# Reading a minibinder's interface with VacJ, swap by swap

The target is VacJ from Geobacteraceae, or possibly one domain of it.

Target sequence: MLNRGLVIVSPKEPFRQWLLSLPEPIDVSLEEINEDRSAYLITEFEDDKHRDRVLTKSFKMIFEDQLVNWWTRNEDWPKKRDLPTFKKWFDLQFHSIVEDLVNDDLVDE

Starting minibinder: MTREEAEALEVPSRSARFAARHDVDARIEKDGDILHLIFERDGERREAVADIRDGPTVQDVKRYMFVQLRRFVIRLKRLDRQ

Predicted structure:
């Protein structure tokens, strides 16, 4: 069992509208956007209050990772990227138990 | 990035796995200071370029390649639905 939590992040309609607003619009459905959802390892948490503190520390990096994976020009990213906006743009599914079934070391490429 | 780093650059594993999942041939062709990021499937082709004189990092180019590959896959899915 890893000493980490996990959050699965699913973009919602505001994210899709941002894709449509780009200089070269990306016209995709929420189903297409969510075909392969991102999972992020986060600091382990014991309860909802602790989870909320972990989210507060991590959401900016998650927001930016979602944005840059669809559009690399930062000037076209939403200007308002605070936590309330993040929660409107993304559905979040938290997991406190994470198992690594592979014996090899994790590699960040 | 340096010219040496550009010459050594391979298709990143994330892009290679994503391309394989969608039956896309993804490759990098090197032409001096220009990296040509090429994606092909079933007669469809997309090319993006990265000029190392603009000062991108290796990671910048890897991320850019993935974004361009995703755009190509979205186009393929639309053509497949016709």
């Amino acid at each position: 069992m890893l000493n980490r939590g996990l959050v699965i992040v699913s973009p919602k309609e505001p994210f899709r509208q941002w894709l449509l607003s780009l200089p070269e619009p990306i016209d995709v459905s929420l189903e297409e956007i969510n075909e392969d959802r991102s999972a992020y390892l986060i600091t382990e948490f014991e309860d909802d209050k602790h989870r909320d503190r972990v989210l507060t520390k991590s959401f900016k990096m998650i927001f930016e990772d979602q944005l840059v994976n669809w559009w690399t020009r930062n000037e076209d990213w939403p200007k308002k990227r605070d936590l309330p906006t993040f929660k409107k743009w993304f559905d979040l599914q938290f997991h406190s138990i994470v198992e690594d079934l592979v014996n090899d070391d994790l590699v960040d490429e | 990035m340096t010219r040496e780093e550009a010459e050594a650059l391979e298709v990143p594993s994330r892009s290679a796995r994503f391309a394989a999942r969608h039956d896309v041939d993804a490759r990098i062709e090197k032409d001096g200071d220009i990296l040509h990021l090429i994606f092909e499937r079933d007669g469809e082709r997309r090319e993006a370029v990265a000029d190392i004189r603009d000062g991108p990092t290796v990671q910048d180019v890897k991320r850019y390649m993935f974004v361009q590959l995703r755009r190509f896959v979205i186009r393929l899915k639309r053509l497949d639905r016709q």

All structures and binding outcomes here are computed predictions, not measurements.

## 1. Positions 14, 63 and 71

The first variant changes the binder's arginine 14 to lysine, arginine 63 to aspartate and arginine 71 to glutamine. Arg14 hydrogen-bonds to target Asn69, Arg63 rests against target Val68, and Arg71 lies on target Ile26 while forming a salt bridge with target Glu24.

Swap in all three and the design ends up a stronger predicted binder. Lys14 and Asp63 keep the same partners, while Gln71 loses the salt bridge and only grazes Ile26. The contacts don't explain the gain, and no single swap can claim it. This variant becomes the parent sequence, the base for further swaps.

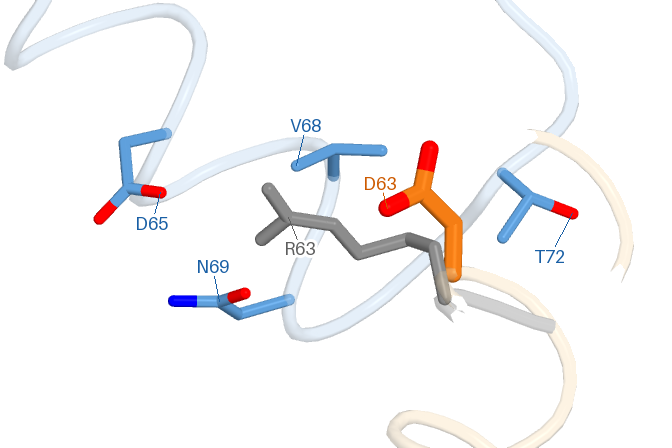
Arginine 63 to aspartate, with the old side chain in gray, the new one in orange and target Asp65, Val68, Asn69 and Thr72 in blue. Here and below, any dashes link polar atoms that lie close in one sampled model; the text goes by what most predictions agree on, which may be fewer bonds.

## 2. Positions 13, 63 and 67

The swaps are serine 13 to glutamine, aspartate 63 to glutamate and valine 67 to aspartate. Ser13 hydrogen-bonds to target Glu109, Asp63 touches target Val68, and Val67 nestles among target Asn69, Trp70 and Thr72.

Next to the parent sequence, this variant is predicted to bind far worse. It has no reliable bound structure and is dropped. Burying a charge in place of Val67 is a plausible cause, though the other swaps may contribute.

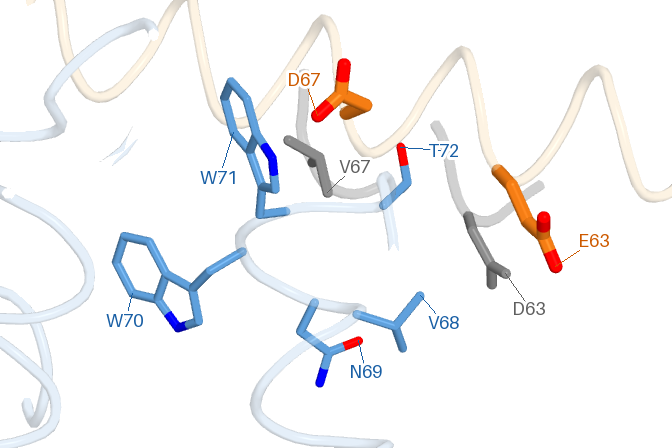
Valine 67 to aspartate and aspartate 63 to glutamate, with target Val68, Asn69, Trp70, Trp71 and Thr72.

## 3. Position 66

The lone swap is phenylalanine 66 to valine, in the binder's third helix, where the ring leans on target Asn69.

The prediction: a worse binder. Valine still reaches Asn69, but neighboring binder Val67 loses target Thr72. A small, branched side chain may support this patch less well, so Phe66 stays.

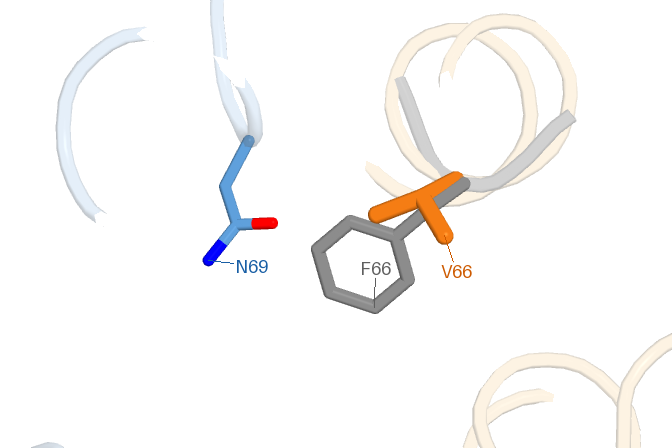
Phenylalanine 66 to valine, beside target Asn69.

## 4. Positions 13 and 74

This variant pairs serine 13 to tyrosine with isoleucine 74 to lysine. Ser13 bonds to target Glu109, and Ile74 sits against target Val28 and Trp70.

Carrying both, the binder forms a modelled interaction far weaker than that of the parent sequence. No dependable binding arrangement emerges, and neither swap is kept. Lysine's charge probably suits the greasy patch poorly, but the bulky tyrosine could also be responsible.

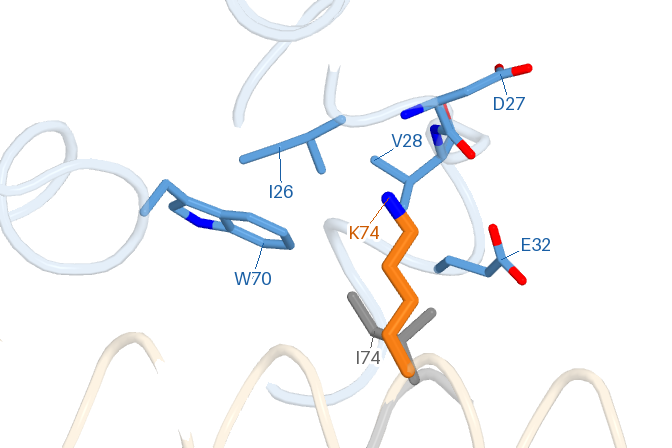
Isoleucine 74 to lysine, with the variant laid onto the parent's pose near target Ile26, Asp27, Val28, Glu32 and Trp70.

## 5. Positions 14 and 66

Next come lysine 14 to tyrosine and phenylalanine 66 to tyrosine. Both old residues meet target Asn69, the first through a hydrogen bond and the second through packing.

The expected effect on affinity is detrimental. Tyr66 still touches Asn69, but Tyr14 finds no stable partner. Binder Arg17 gains a salt bridge to target Glu109, while binder Arg21 and Val67 lose packing against target Asp36 and Thr72, respectively. The missing hydrogen bond may be part of the cost, and the parent sequence stands.

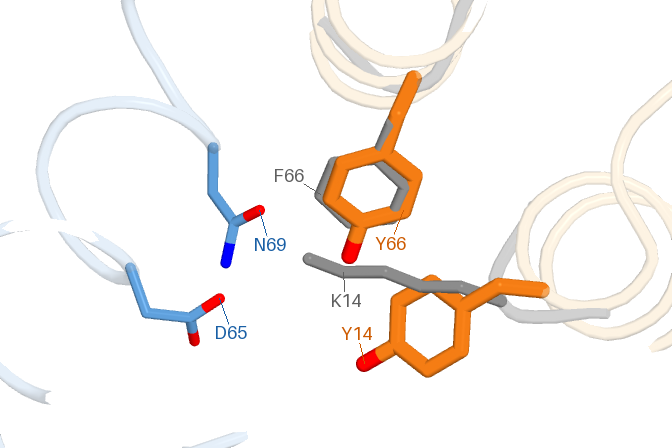
Phenylalanine 66 to tyrosine and lysine 14 to tyrosine, with target Asp65 and Asn69.

## 6. Positions 14 and 70

Here the swaps are lysine 14 to arginine and arginine 70 to phenylalanine. Lys14 bonds to target Asn69, while Arg70 bonds to that residue's backbone and lies against target Trp70.

Make these swaps and the design comes out a much weaker binder in the prediction. Arg14 keeps the hydrogen bond and even adds a salt bridge to target Asp65. Phe70 still meets Trp70, but its ring cannot donate the backbone hydrogen bond, which is the likelier problem. Both swaps are discarded.

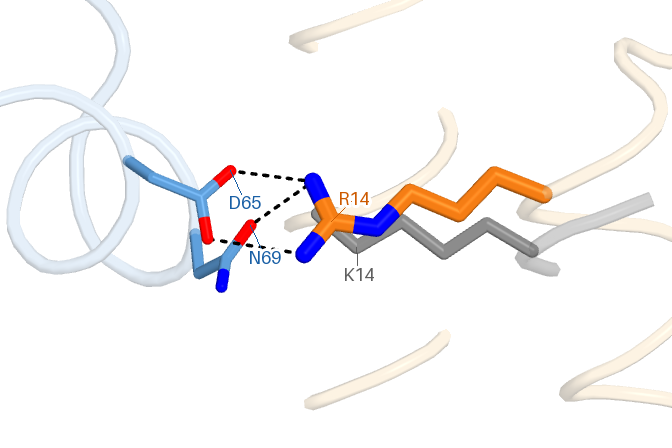
Lysine 14 to arginine, with target Asp65 and Asn69.

## 7. Positions 14, 71 and 78

This variant combines lysine 14 to arginine, glutamine 71 to isoleucine and arginine 78 to phenylalanine. Lys14 bonds to target Asn69 and Gln71 brushes target Ile26. Arg78 bonds to the backbone of target Asp27 and pairs with target Glu32.

Compared with the parent sequence, it is expected to bind much worse. The binder shifts, placing Ile71 on target Trp70 and Phe78 on target Glu31 and Glu32. New salt bridges form, but binder positions 14, 21 and 63 lose their partners. The shift may cost more than it gains, and nothing carries forward.

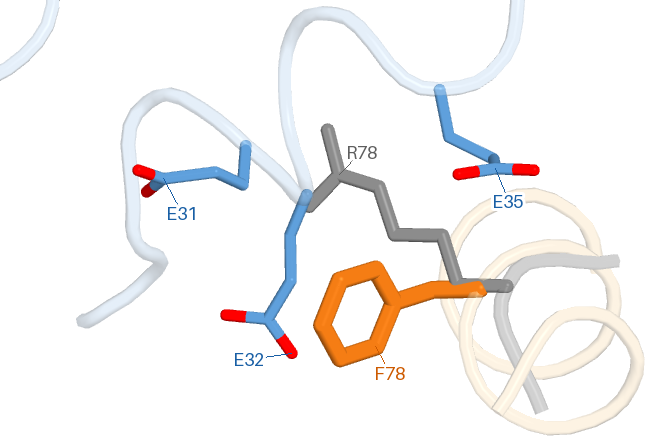
Arginine 78 to phenylalanine, with the old binder laid onto the new pose near target Glu31, Glu32 and Glu35.

## 8. Positions 63, 68 and 80

The third helix takes aspartate 63 to asparagine, glutamine 68 to aspartate and aspartate 80 to glutamate. Of these, only Asp63 has a consistent partner, target Val68.

The computed result: essentially no change in binding. Asn63 keeps that contact and the other two remain unengaged, although binder Val67 loses target Thr72. Asparagine's similar shape probably makes it a fair substitute. The parent sequence is retained.

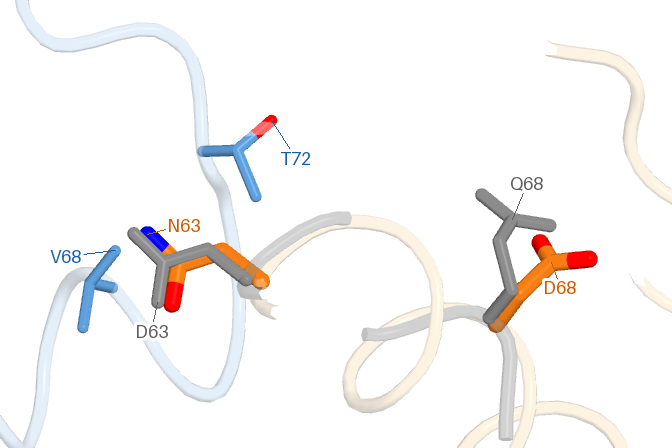
Aspartate 63 to asparagine and glutamine 68 to aspartate, with target Val68 and Thr72.

## 9. Position 18

In the binder's second helix, phenylalanine 18 to tyrosine adds a hydroxyl to a ring that only skims target Asp36.

With this swap, the predicted interaction roughly matches that of the parent sequence. Tyr18 is just as peripheral, though binder Gln71 settles against target Ile26. The hydroxyl seems to have little to do, and it is not adopted.

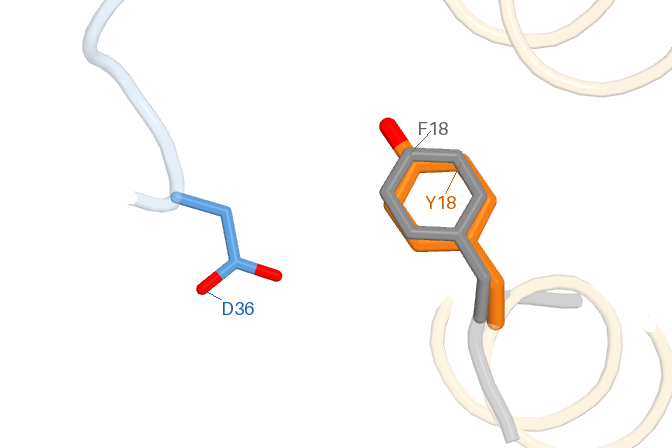
Phenylalanine 18 to tyrosine, beside target Asp36.

## 10. Positions 66, 67 and 70

The swaps are phenylalanine 66 to leucine, valine 67 to methionine and arginine 70 to tyrosine. All three old residues contact target Asn69. Val67 and Arg70 also touch target Trp70, and Val67 reaches target Thr72.

The predicted effect on affinity is severely detrimental. The binder cannot be placed with confidence, and the variant is set aside. Reshaping this cluster while removing arginine's backbone bond plausibly spoils a close fit, though the effects cannot be separated.

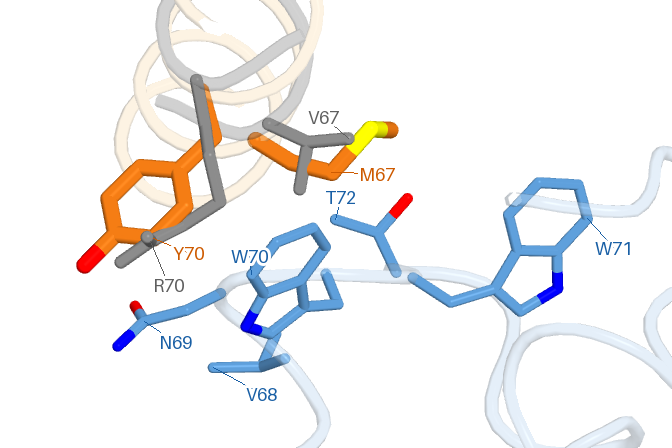
Valine 67 to methionine and arginine 70 to tyrosine, with target Val68, Asn69, Trp70, Trp71 and Thr72.

## 11. Position 63

Aspartate 63 to leucine puts a hydrophobic side chain where the binder meets target Val68.

Swap it in and the design ends up a weaker predicted binder. Leu63 still touches Val68, but binder Arg21 and Val67 lose packing against target Asp36 and Thr72. Since asparagine is tolerated here, the position seems to prefer something small and polar despite its greasy neighbor. Asp63 stays.

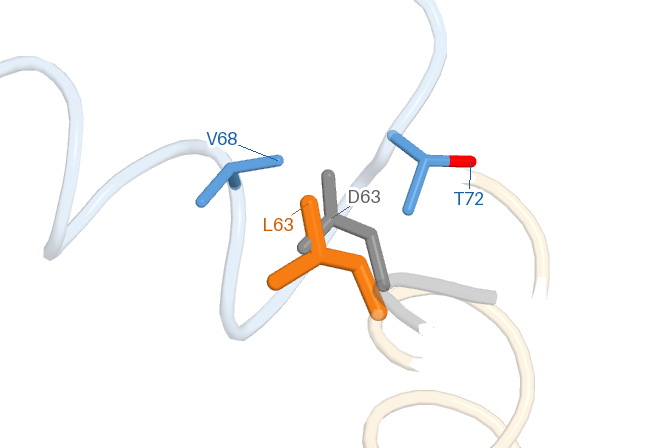
Aspartate 63 to leucine, with target Val68 and Thr72.

## 12. Positions 16 and 21

The second helix takes alanine 16 to arginine and arginine 21 to valine. Ala16 has no lasting target contact, whereas Arg21 lies against target Asp36 in a salt bridge.

Next to the parent sequence, this variant is predicted to bind better. Arg16 forms a salt bridge with target Glu109, and Val21 lets go of the target. The new charge pair may be better placed than the old one, but neither swap is tested alone. Both enter the parent sequence.

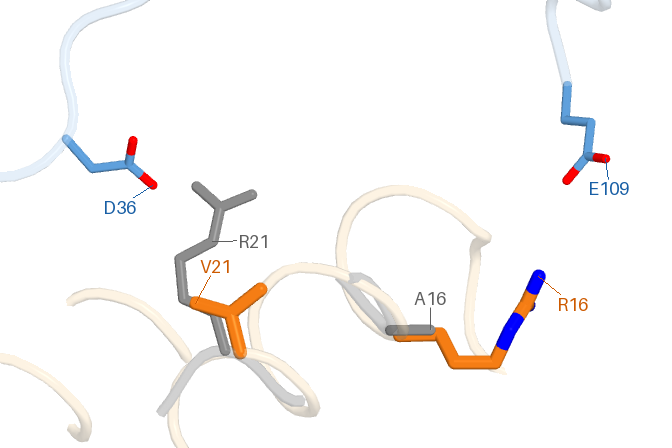
Arginine 21 to valine and alanine 16 to arginine, with target Asp36 and Glu109.

## 13. Position 77

Lysine 77 to asparagine shortens a binder side chain that rests on target Glu35 and pairs with its charge.

The modelled outcome: about the same binding. Asn77 hardly reaches Glu35, suggesting that the salt bridge adds little, as is common when water competes for charged groups. The parent sequence keeps Lys77.

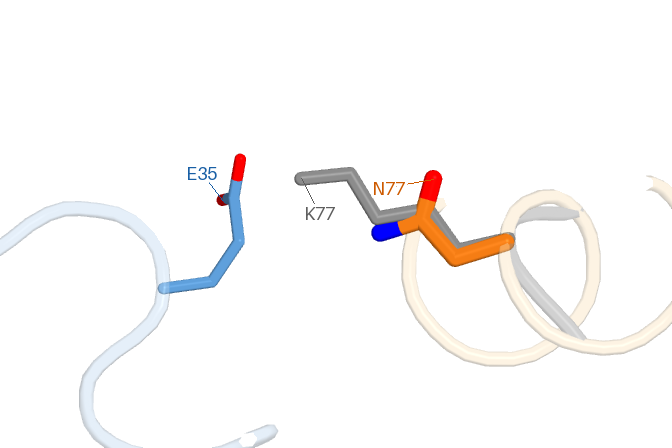
Lysine 77 to asparagine, beside target Glu35.

## 14. Positions 71 and 78

This variant carries glutamine 71 to phenylalanine and arginine 78 to valine. In the current parent sequence, Gln71 rests on target Ile26, and Arg78 engages target Asp27 and Glu32.

Carrying the pair, the binder forms a computed interaction about as strong as before. Phe71 touches target Ile26 and Trp71, while Val78 has no regular partner. Binder Ile74 and Lys77 lose packing against target Trp70 and Glu35. Gains and losses may cancel, and neither swap is kept.

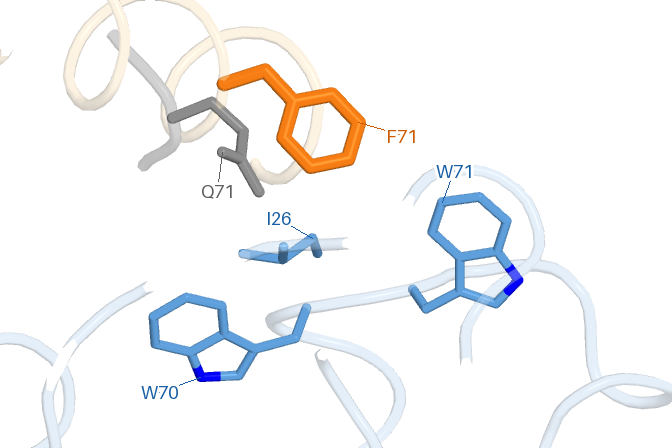
Glutamine 71 to phenylalanine, with target Ile26, Trp70 and Trp71.

## 15. Positions 25 and 63

The swaps are aspartate 25 to glutamate and aspartate 63 to asparagine. Asp25, on the binder's first strand, makes no persistent target contact, while Asp63 touches target Val68.

No real effect on affinity is expected. Glu25 stays unengaged and Asn63 holds the same contact, again suggesting that position 63 does not need a charge. The parent sequence is unchanged.

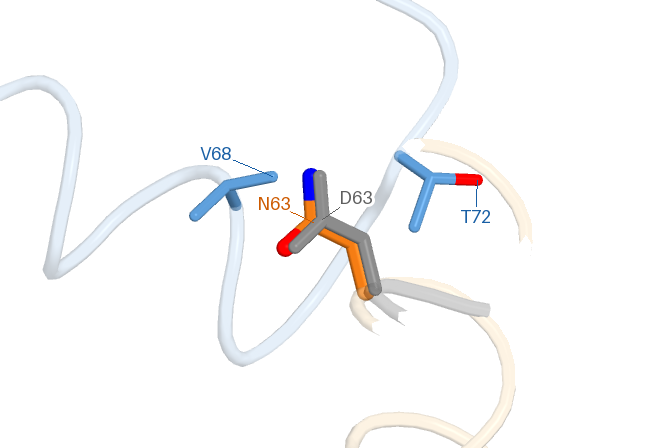
Aspartate 63 to asparagine, with target Val68 and Thr72.

## 16. Positions 71 and 78 again

Now glutamine 71 to isoleucine accompanies arginine 78 to lysine. Gln71 starts against target Ile26, and Arg78 links to target Asp27 and Glu32.

Swap in both and the design is predicted to bind much like the parent sequence, which stays in place. Ile71 has no firm contact, and Lys78 only grazes Asp27. Binder Val67 gains target Trp71, perhaps offsetting the packing that binder Ile74 and Lys77 lose at target Trp70 and Glu35.

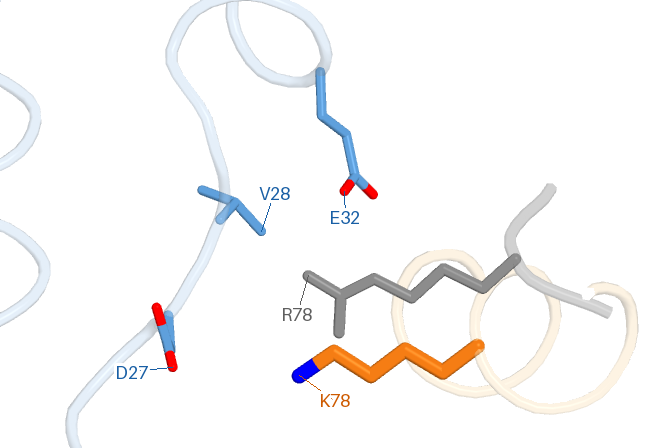
Arginine 78 to lysine, with target Asp27, Val28 and Glu32.

## 17. Position 78

Arginine 78 to lysine now comes alone, replacing the side chain that bonds to the backbone of target Asp27 and pairs with target Glu32.

Against the parent sequence, this variant is predicted to bind better, and the swap is kept. The contacts don't explain why: Lys78 merely brushes Asp27, and binder Ile74 and Lys77 again lose packing. Comparison with the previous variant does suggest that glutamine suits position 71 better than isoleucine when Lys78 is present.

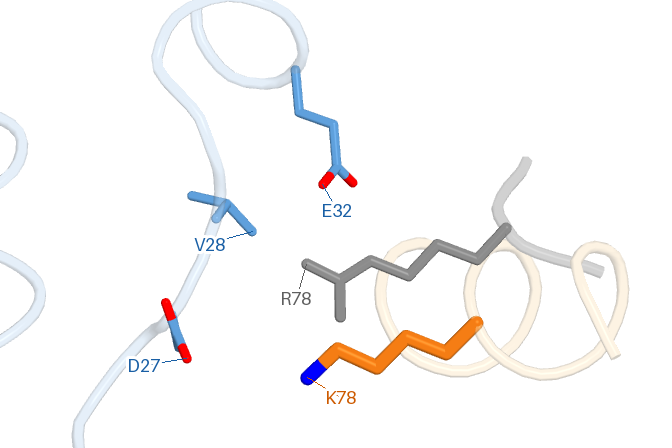
Arginine 78 to lysine, beside target Asp27, Val28 and Glu32.

## What VacJ wants from a binder

Variant 17 is the best overall, with far better predicted binding than the start. It carries Lys14, Asp63 and Gln71 from variant 1, Arg16 and Val21 from variant 12, and its own Lys78.

Final sequence: MTREEAEALEVPSKSRRFAAVHDVDARIEKDGDILHLIFERDGERREAVADIRDGPTVQDVKDYMFVQLRQFVIRLKKLDRQ

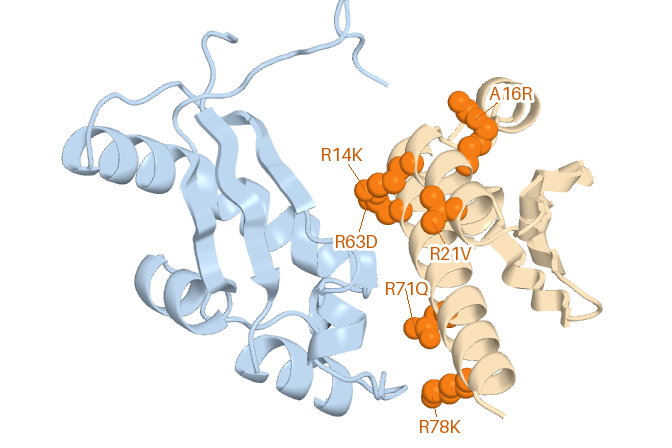
The final complex, with the target in pale blue, the binder in pale orange and side chains that differ from the start as orange spheres.

The confidently modelled interface runs mainly along the binder's third helix and centers on target residues Val68 through Thr72. Here the predictions favor phenylalanine at binder position 66, a compact hydrophobic valine at 67, and an arginine at 70 that both covers target Trp70 and bonds to the backbone of target Asn69. Binder Lys14 also bonds to Asn69, and hydrophobic Ile74 meets target Val28. Of these five positions, only 66 is tested alone, so the other preferences are less certain.

Around that core, the predictions favor a small polar residue at binder position 63, glutamine at 71 against target Ile26, lysine over arginine at 78, and Arg16 together with Val21, although the Arg16 salt bridge is not among the final model's main contacts. Binder Lys77 pairs with target Glu35 but appears replaceable.

They disfavor valine at binder position 66 and leucine at 63. Charges at 67 or 74 and aromatic rings at 70 or 78 are also worth avoiding, since each appears only in combinations predicted to bind far worse.